# Mutating a minibinder against a Flavobacteriales LTXXQ motif protein

The target is an LTXXQ motif family protein from Flavobacteriales.

Target sequence: MKKIIITLLFLAISFNSFSQKQKRGKHIKALKIAFITERLDLTTEEAEQFWPVYNAFETQRESLRKESRELRRGLDIETISDKEANDLVNSLISLENKRHSIQTNQIKDLLKVLPAKKIILLKATEDAFNKRMFEEMKKRKEQFRKNKP

Starting binder sequence: MELSEEEREETLFFAKEYAFMQEDIPTEDLDPDEQVKVAYAALKAIDSGDPEKKEEAIEIARNSNLGELAELFIERIEISFSEN

Predicted complex (target, then binder):
């Protein structure tokens, strides 16, 4: 009886661990949304138009990062052929062009739904959020030290 | 390497958490020693504000095998120093 209850509690904790990992990802995204919405002083109407556009471009950035990761998988400059090096250079140029296009198209699309002043503030706001996350991870490093036996 | 085992463990924890929280970069196949070396140098550069430590931290990350994680730290370092 008691062992069965304990086993079910460990199973629930295990599911919570997987769920907590996904919840941590969703929580970070929710924090970013709240932070940017507040810092840009988005009205309800602006936020309803802004976030679908912003998120679509974030999806494109995620896809580009995955493409870049695959391009670099197993790369060893000491062993690749001249042809492989040339193909790699062309792929790097293509990736850079895509990165630039994503960035410029985001600005153009956001100009349709936000005042230009808020678009100028967007970069600084993103940088401020990333700084906040970096400092939060430093705090967790400190808590890791203090919580060790 | 000059790090205590405790500081090494803390730094590895930081590197893995930062990779996950920032861009969900997979770290399970990455060299733990390289993660510690790159993260430690980045933290020291950013905390000090010292331009010489900035250049050292960037060089360490560039010479590492961490891929996206190295790029993430380089970007963080450059942004931190541009804010000053």
């Amino acid at each position: 009886m008691k062992k069965i209850i304990i086993t079910l509690l460990f199973l629930a904790i295990s599911f919570n661990s997987f769920s907590q990992k996904q919840k941590r990802g969703k929580h970070i995204k929710a924090l970013k949304i709240a932070f940017i919405t507040e810092r840009l002083d988005l009205t309800t109407e602006e936020a309803e138009q802004f976030w679908p556009v912003y998120n679509a471009f974030e999806t494109q950035r995620e896809s580009l990062r995955k493409e870049s990761r695959e391009l670099r998988r197993g790369l060893d400059i000491e062993t690749i052929s001249d042809k492989e090096a040339n193909d790699l250079v062309n792929s790097l140029i293509s990736l850079e062009n895509k990165r630039h296009s994503i960035q410029t198209n985001q600005i153009k699309d956001l100009l349709k739904v936000l005042p230009a002043k808020k678009i100028i503030l967007l970069k600084a706001t993103e940088d401020a959020f990333n700084k906040r996350m970096f400092e939060e991870m430093k705090k967790r490093k400190e808590q890791f030290r203090k919580n060790k036996p | 390497m000059e790090l205590s085992e405790e500081e090494r463990e803390e730094t590895l924890f930081f590197a893995k958490e930062y990779a996950f929280m920032q861009e969900d970069i997979p770290t399970e196949d990455l060299d733990p020693d390289e993660q510690v070396k790159v993260a430690y140098a980045a933290l020291k550069a950013i905390d000090s504000g010292d331009p010489e430590k900035k250049e050292e931290a960037i060089e360490i990350a560039r010479n590492s095998n961490l891929g996206e994680l190295a790029e993430l730290f380089i970007e963080r370092i450059e942004i931190s120093f541009s804010e000053n």

However plausible they seem, the structures and binding effects described here are computed, not measured.

## Design 1: E9D

E9, in binder helix 1, forms a salt bridge with target K148. Shortening it to aspartate is predicted to leave binding unchanged. D9 keeps the bridge, probably because the flexible lysine can adjust. The starting design remains the incumbent, the best so far.

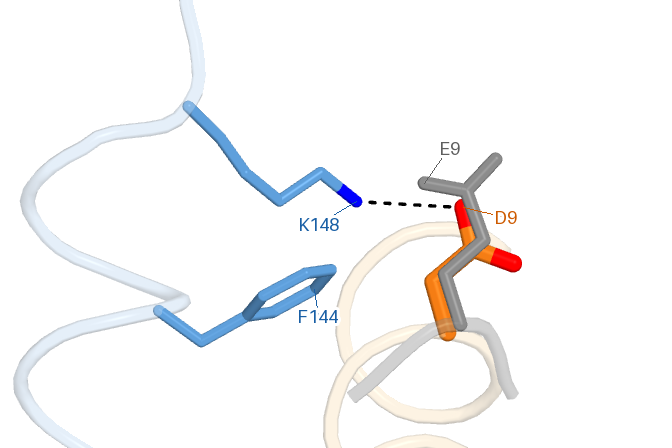
E9D beside target F144 and K148, with the old side chain gray, the new one orange and target residues blue. Each close-up shows one of several predicted models, with close polar atoms joined by dashes; only those that persist from model to model count as bonds in the text.

## Design 2: E23I

Isoleucine replaces E23, a helix 1 residue lying against target R65. The mutation is predicted to impair binding and is dropped. I23 hydrogen-bonds to R65 through the backbone, and binder E68 gains contact with that arginine. Lost charge attraction or the poor fit of a β-branched residue in a helix may be responsible.

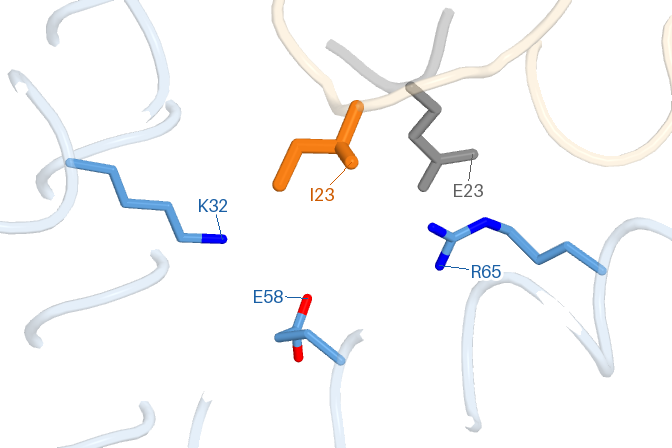
E23I with target K32, E58 and R65.

## Design 3: Y18I

Binder Y18, in helix 1, rests against target F134 and M137. Isoleucine here is expected to enhance affinity, and this design becomes the incumbent. I18 keeps those partners while other contacts shift: binder Q22 replaces M21 against target M133, binder F73 reaches F134, and binder R76 moves from target K131 to N130. A smaller, wholly nonpolar side chain may let the surfaces settle together better.

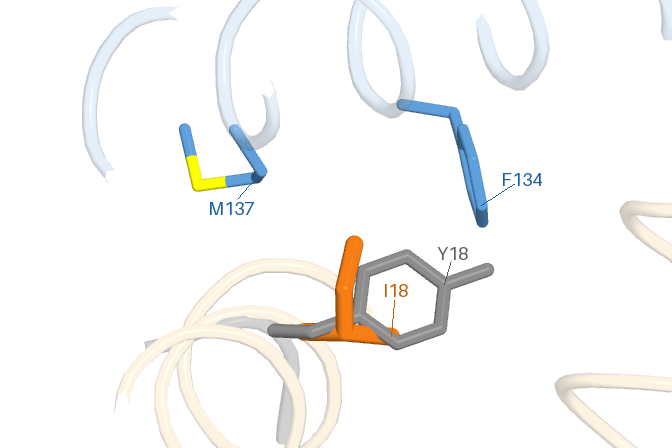
Y18I with target F134 and M137.

## Design 4: E17Q

E17 in binder helix 1 forms salt bridges with target R24 and R140. With glutamine, similar in size but neutral, the design is a far poorer predicted binder and is discarded. Q17 hydrogen-bonds to R140 and touches target M137, but the bridges are gone, as is one between binder E75 and target K123. A hydrogen bond apparently cannot replace a negative charge between arginines.

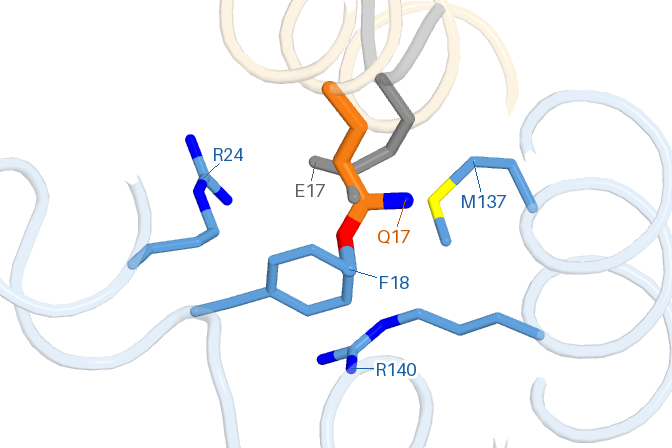
E17Q among target F18, R24, M137 and R140.

## Design 5: E75R

In binder helix 4, E75 pairs with target K123 but also lies near the like-charged target D127. Reversing its charge with arginine is computed to be unfavorable, so E75 stays. R75 finds no lasting partner, and binder E23 loses its salt bridge to target R65. Any relief near D127 seems insufficient to repay the lost pairings.

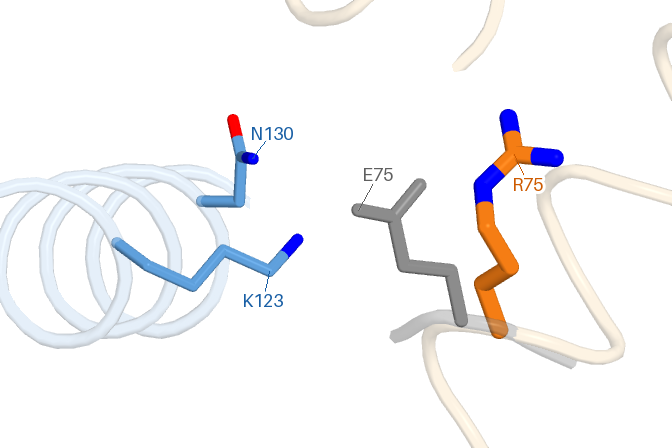
E75R near target K123 and N130.

## Design 6: E17L

Leucine replaces binder E17, the partner of target R24 and R140. This is expected to reduce affinity sharply, and the incumbent stands. The variant cannot be placed reliably on the target, so its contacts are unknown. Together with E17Q, the result suggests that this position needs its charge.

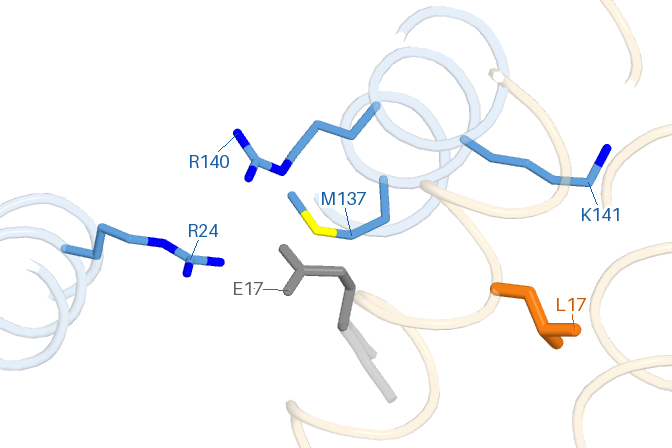
E17L, overlaid on the incumbent's pose, with target R24, M137, R140 and K141.

## Design 7: L43I

L43, in binder helix 2, touches target F134, K138 and K141. Its isomer isoleucine is predicted to be damaging and is not kept. I43 reaches only K141, and the bridge from binder E75 to target K123 disappears. Branching nearer the backbone probably leaves the space beside F134 and K138 underfilled.

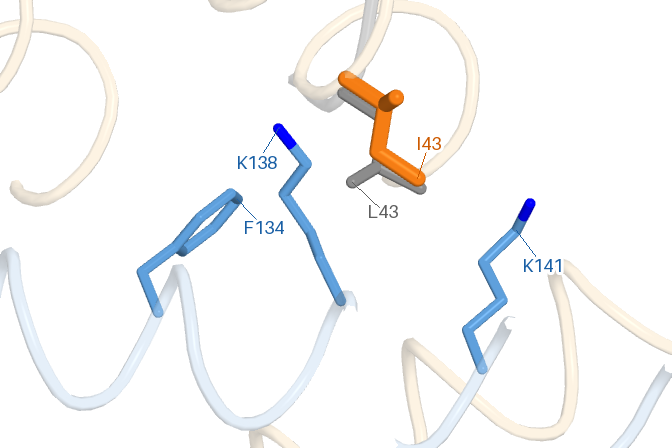
L43I with target F134, K138 and K141.

## Design 8: L43Q

The same leucine, set against target F134 and the neighboring lysines, now becomes glutamine. The mutation is predicted to impair binding severely, so L43 stays. Q43 hydrogen-bonds to target K141 but gives up the packing, and binder E10 loses its bridge to K141. Lysine has a long hydrocarbon stem, and covering it seems more useful here than offering a polar partner.

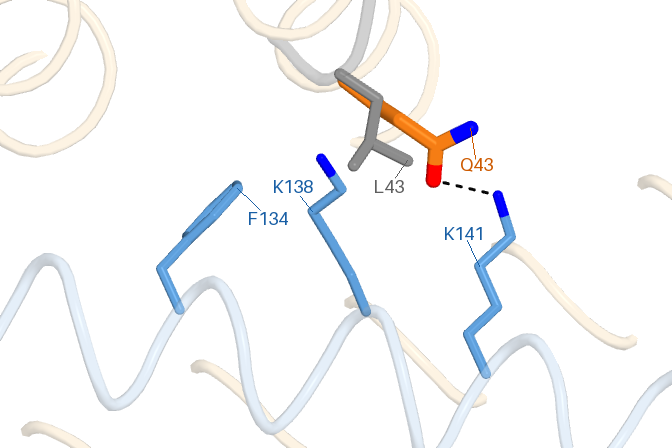
L43Q with target F134, K138 and K141.

## Design 9: F73L

F73, in binder helix 4, contacts target F134 in the incumbent. Substituting leucine gives a poorer predicted binder, which is set aside. L73 has no persistent contact with the target, presumably because it lacks the reach of the ring.

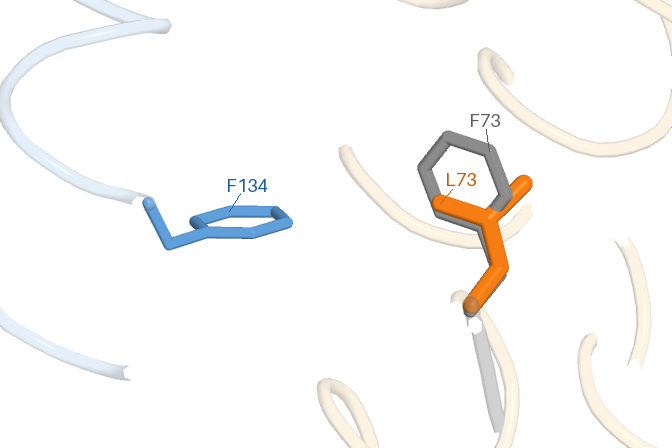
F73L near target F134.

## Design 10: F14L

Binder F14 projects from helix 1 among target F134, M137, K138 and K141. Leucine here is computed to be highly unfavorable, and the incumbent is retained. No dependable bound arrangement emerges. Since leucine is also hydrophobic, the size and flat face of the ring probably matter.

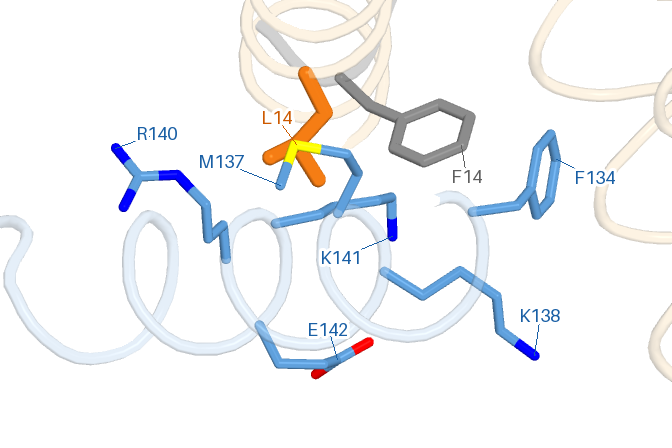
F14L, overlaid on the incumbent's pose, with target residues including F134, M137, K138 and K141.

## Design 11: S80M

S80, in binder helix 4, only grazes target K131. Methionine is predicted to improve binding, and S80M joins Y18I in the incumbent. M80 lies against target K131, F134 and E135, likely burying surface that serine cannot reach.

Elsewhere, binder F13 meets target F18, binder M21 regains target M133, and binder S82 makes a backbone hydrogen bond to K131. The binder also gives up the F73 contact with F134, the Q22 hydrogen bond to target N130 and the E75 bridge to target K123, so the benefit appears to be a net one.

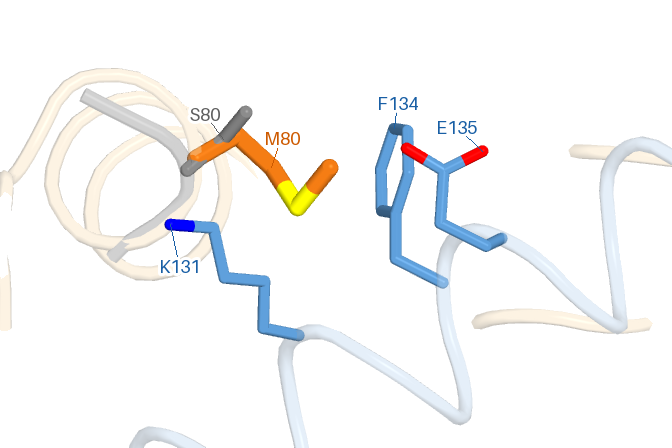
S80M with target K131, F134 and E135.

## Design 12: F14E

Glutamate replaces binder F14, whose ring touches target F134, M137, K138 and K141. Affinity is expected to fall steeply, and the mutation is rejected. E14 contacts only K141, forming a salt bridge, while binder E10 loses its own bridge to that lysine. The design seems to sacrifice hydrophobic packing merely to exchange one ion pair for another.

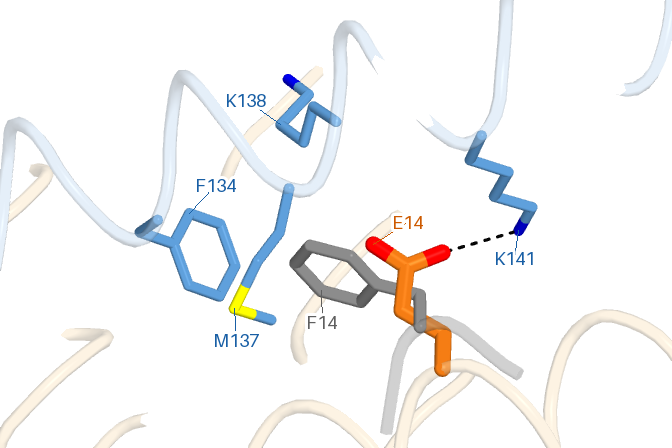
E14 in place of F14 (F14E), among target F134, M137, K138 and K141.

## Design 13: R76H

R76 in binder helix 4 lies along target N130 and F134. Histidine is expected to reduce affinity and is not carried forward. H76 keeps F134 but loses N130, and binder F13 parts from target F18. The shorter side chain probably cannot span the same surface.

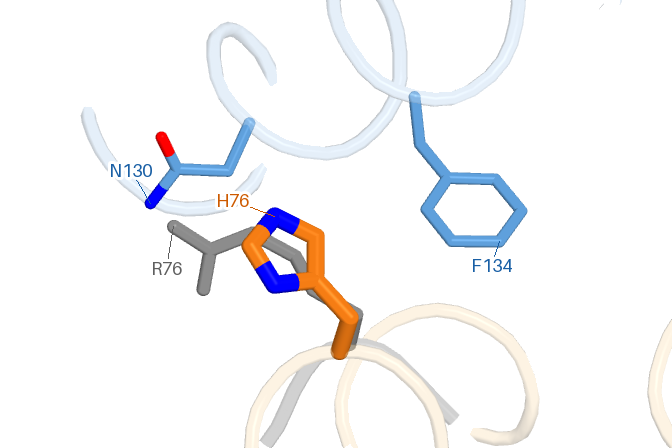
R76H with target N130 and F134.

## Design 14: E23L

In the incumbent, binder E23 forms a salt bridge with target R65. Leucine is predicted to be tolerated, without a gain that would change the incumbent. L23 rests against R65, and binder Q22 recovers its hydrogen bond to the backbone of target N130. These contacts may offset the lost bridge.

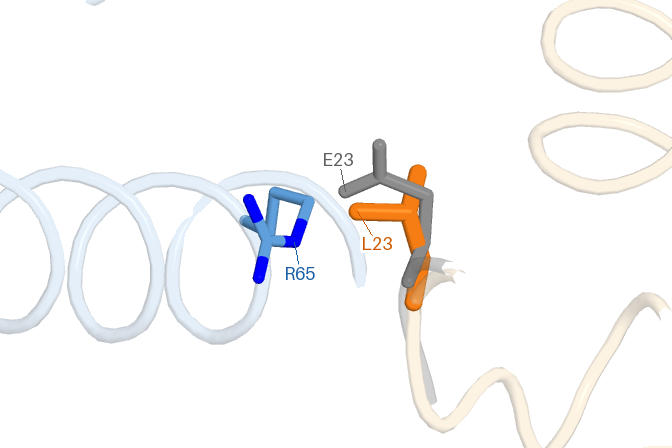
E23L beside target R65.

## Design 15: E23Y

Tyrosine now replaces binder E23 opposite target R65. The mutation is computed to be about neutral, and E23 stays. Y23 also leans on R65, while binder F13 loses target F18. Charge thus looks dispensable here, which points to β-branching as the trouble with E23I, although that mutation is made in a binder lacking Y18I + S80M.

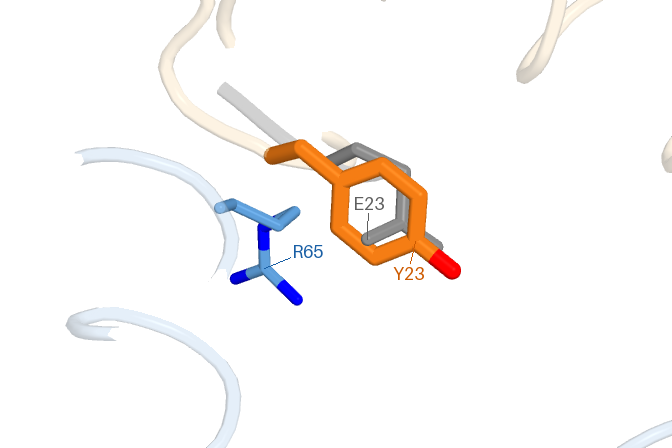
E23Y beside target R65.

## Design 16: F20Y

F20, in binder helix 1, touches target K21 and R24. Adding a hydroxyl to make tyrosine leaves predicted binding about the same, and the incumbent holds. Y20 makes no consistent target contact, and binder M21 loses target M133. These losses do not explain the unchanged outcome, unless they contribute little.

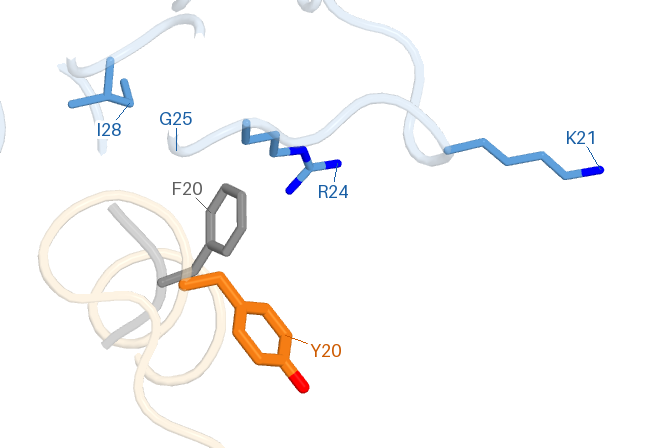
F20Y near target K21, R24, G25 and I28.

## Design 17: F14K

Lysine takes the place of binder F14 amid target F134, M137, K138 and K141. It is predicted to be very damaging and is discarded. The bound position is too uncertain to assign contacts. Losing the ring is the likely cause, as with leucine and glutamate, perhaps compounded by repulsion from the target lysines.

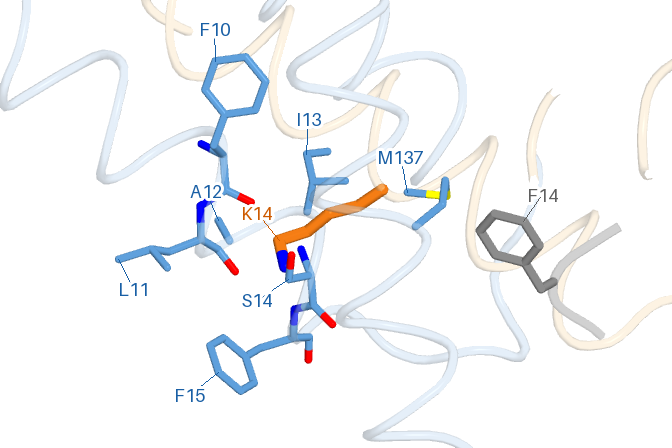
F14K, overlaid on the incumbent's pose, with target F10 through F15 and M137.

## Design 18: E6A

E6, early in binder helix 1, has no stable contact with the target. Trimming it to alanine is expected to leave affinity unchanged, so the incumbent remains. A6 likewise finds no partner, as befits a position outside the interface.

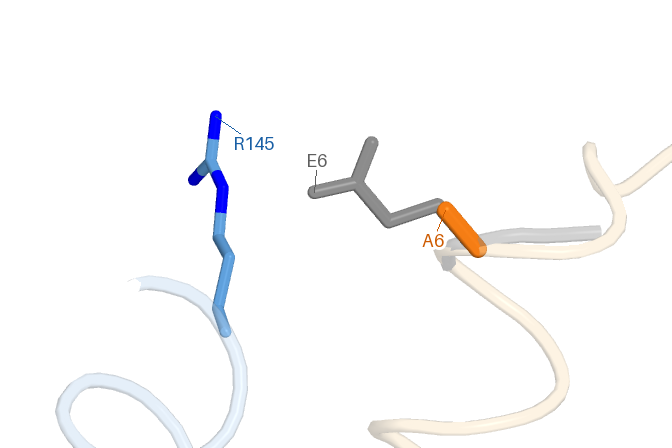
E6A with target R145.

## The final design: Y18I + S80M

The best design carries Y18I + S80M. It is a far better predicted binder than the start, and its interface is modelled with confidence.

Final binder sequence: MELSEEEREETLFFAKEIAFMQEDIPTEDLDPDEQVKVAYAALKAIDSGDPEKKEEAIEIARNSNLGELAELFIERIEIMFSEN

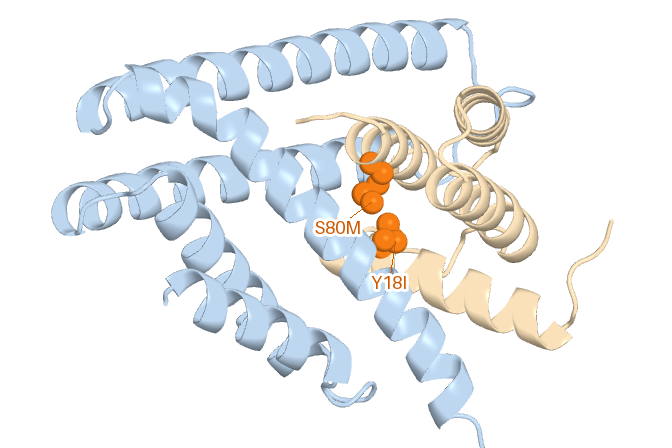
The final complex, with the target pale blue, the binder pale orange and the Y18I + S80M side chains as orange spheres.

## What this target wants from a binder

The predictions favor well-fitted nonpolar cover for target F134 and M137 and the stems of K138 and K141. On the binder, that means an aromatic ring at 14, isoleucine over tyrosine at 18, and leucine at 43. Helix 4 benefits from reach, with methionine at 80 and arginine at 76. Phenylalanine is preferred to leucine at 73, though that comparison precedes S80M and the loss of its target contact.

Around this patch the target is positively charged, and binder E9, E10, E17, E23, D47 and E68 form salt bridges with it. The clearest predicted need for an acid is at 17, between target R24 and R140. By contrast, binder positions 6, 9 and 20 tolerate the mutations tried, and 23 accepts leucine or tyrosine.

The predictions argue against neutralizing binder E17, removing the F14 ring, placing glutamine at 43, using isoleucine at 23 or 43, or reversing the charge at 75. Even on so basic a target, they favor keeping the central hydrophobic packing over trading it for a new salt bridge or hydrogen bond.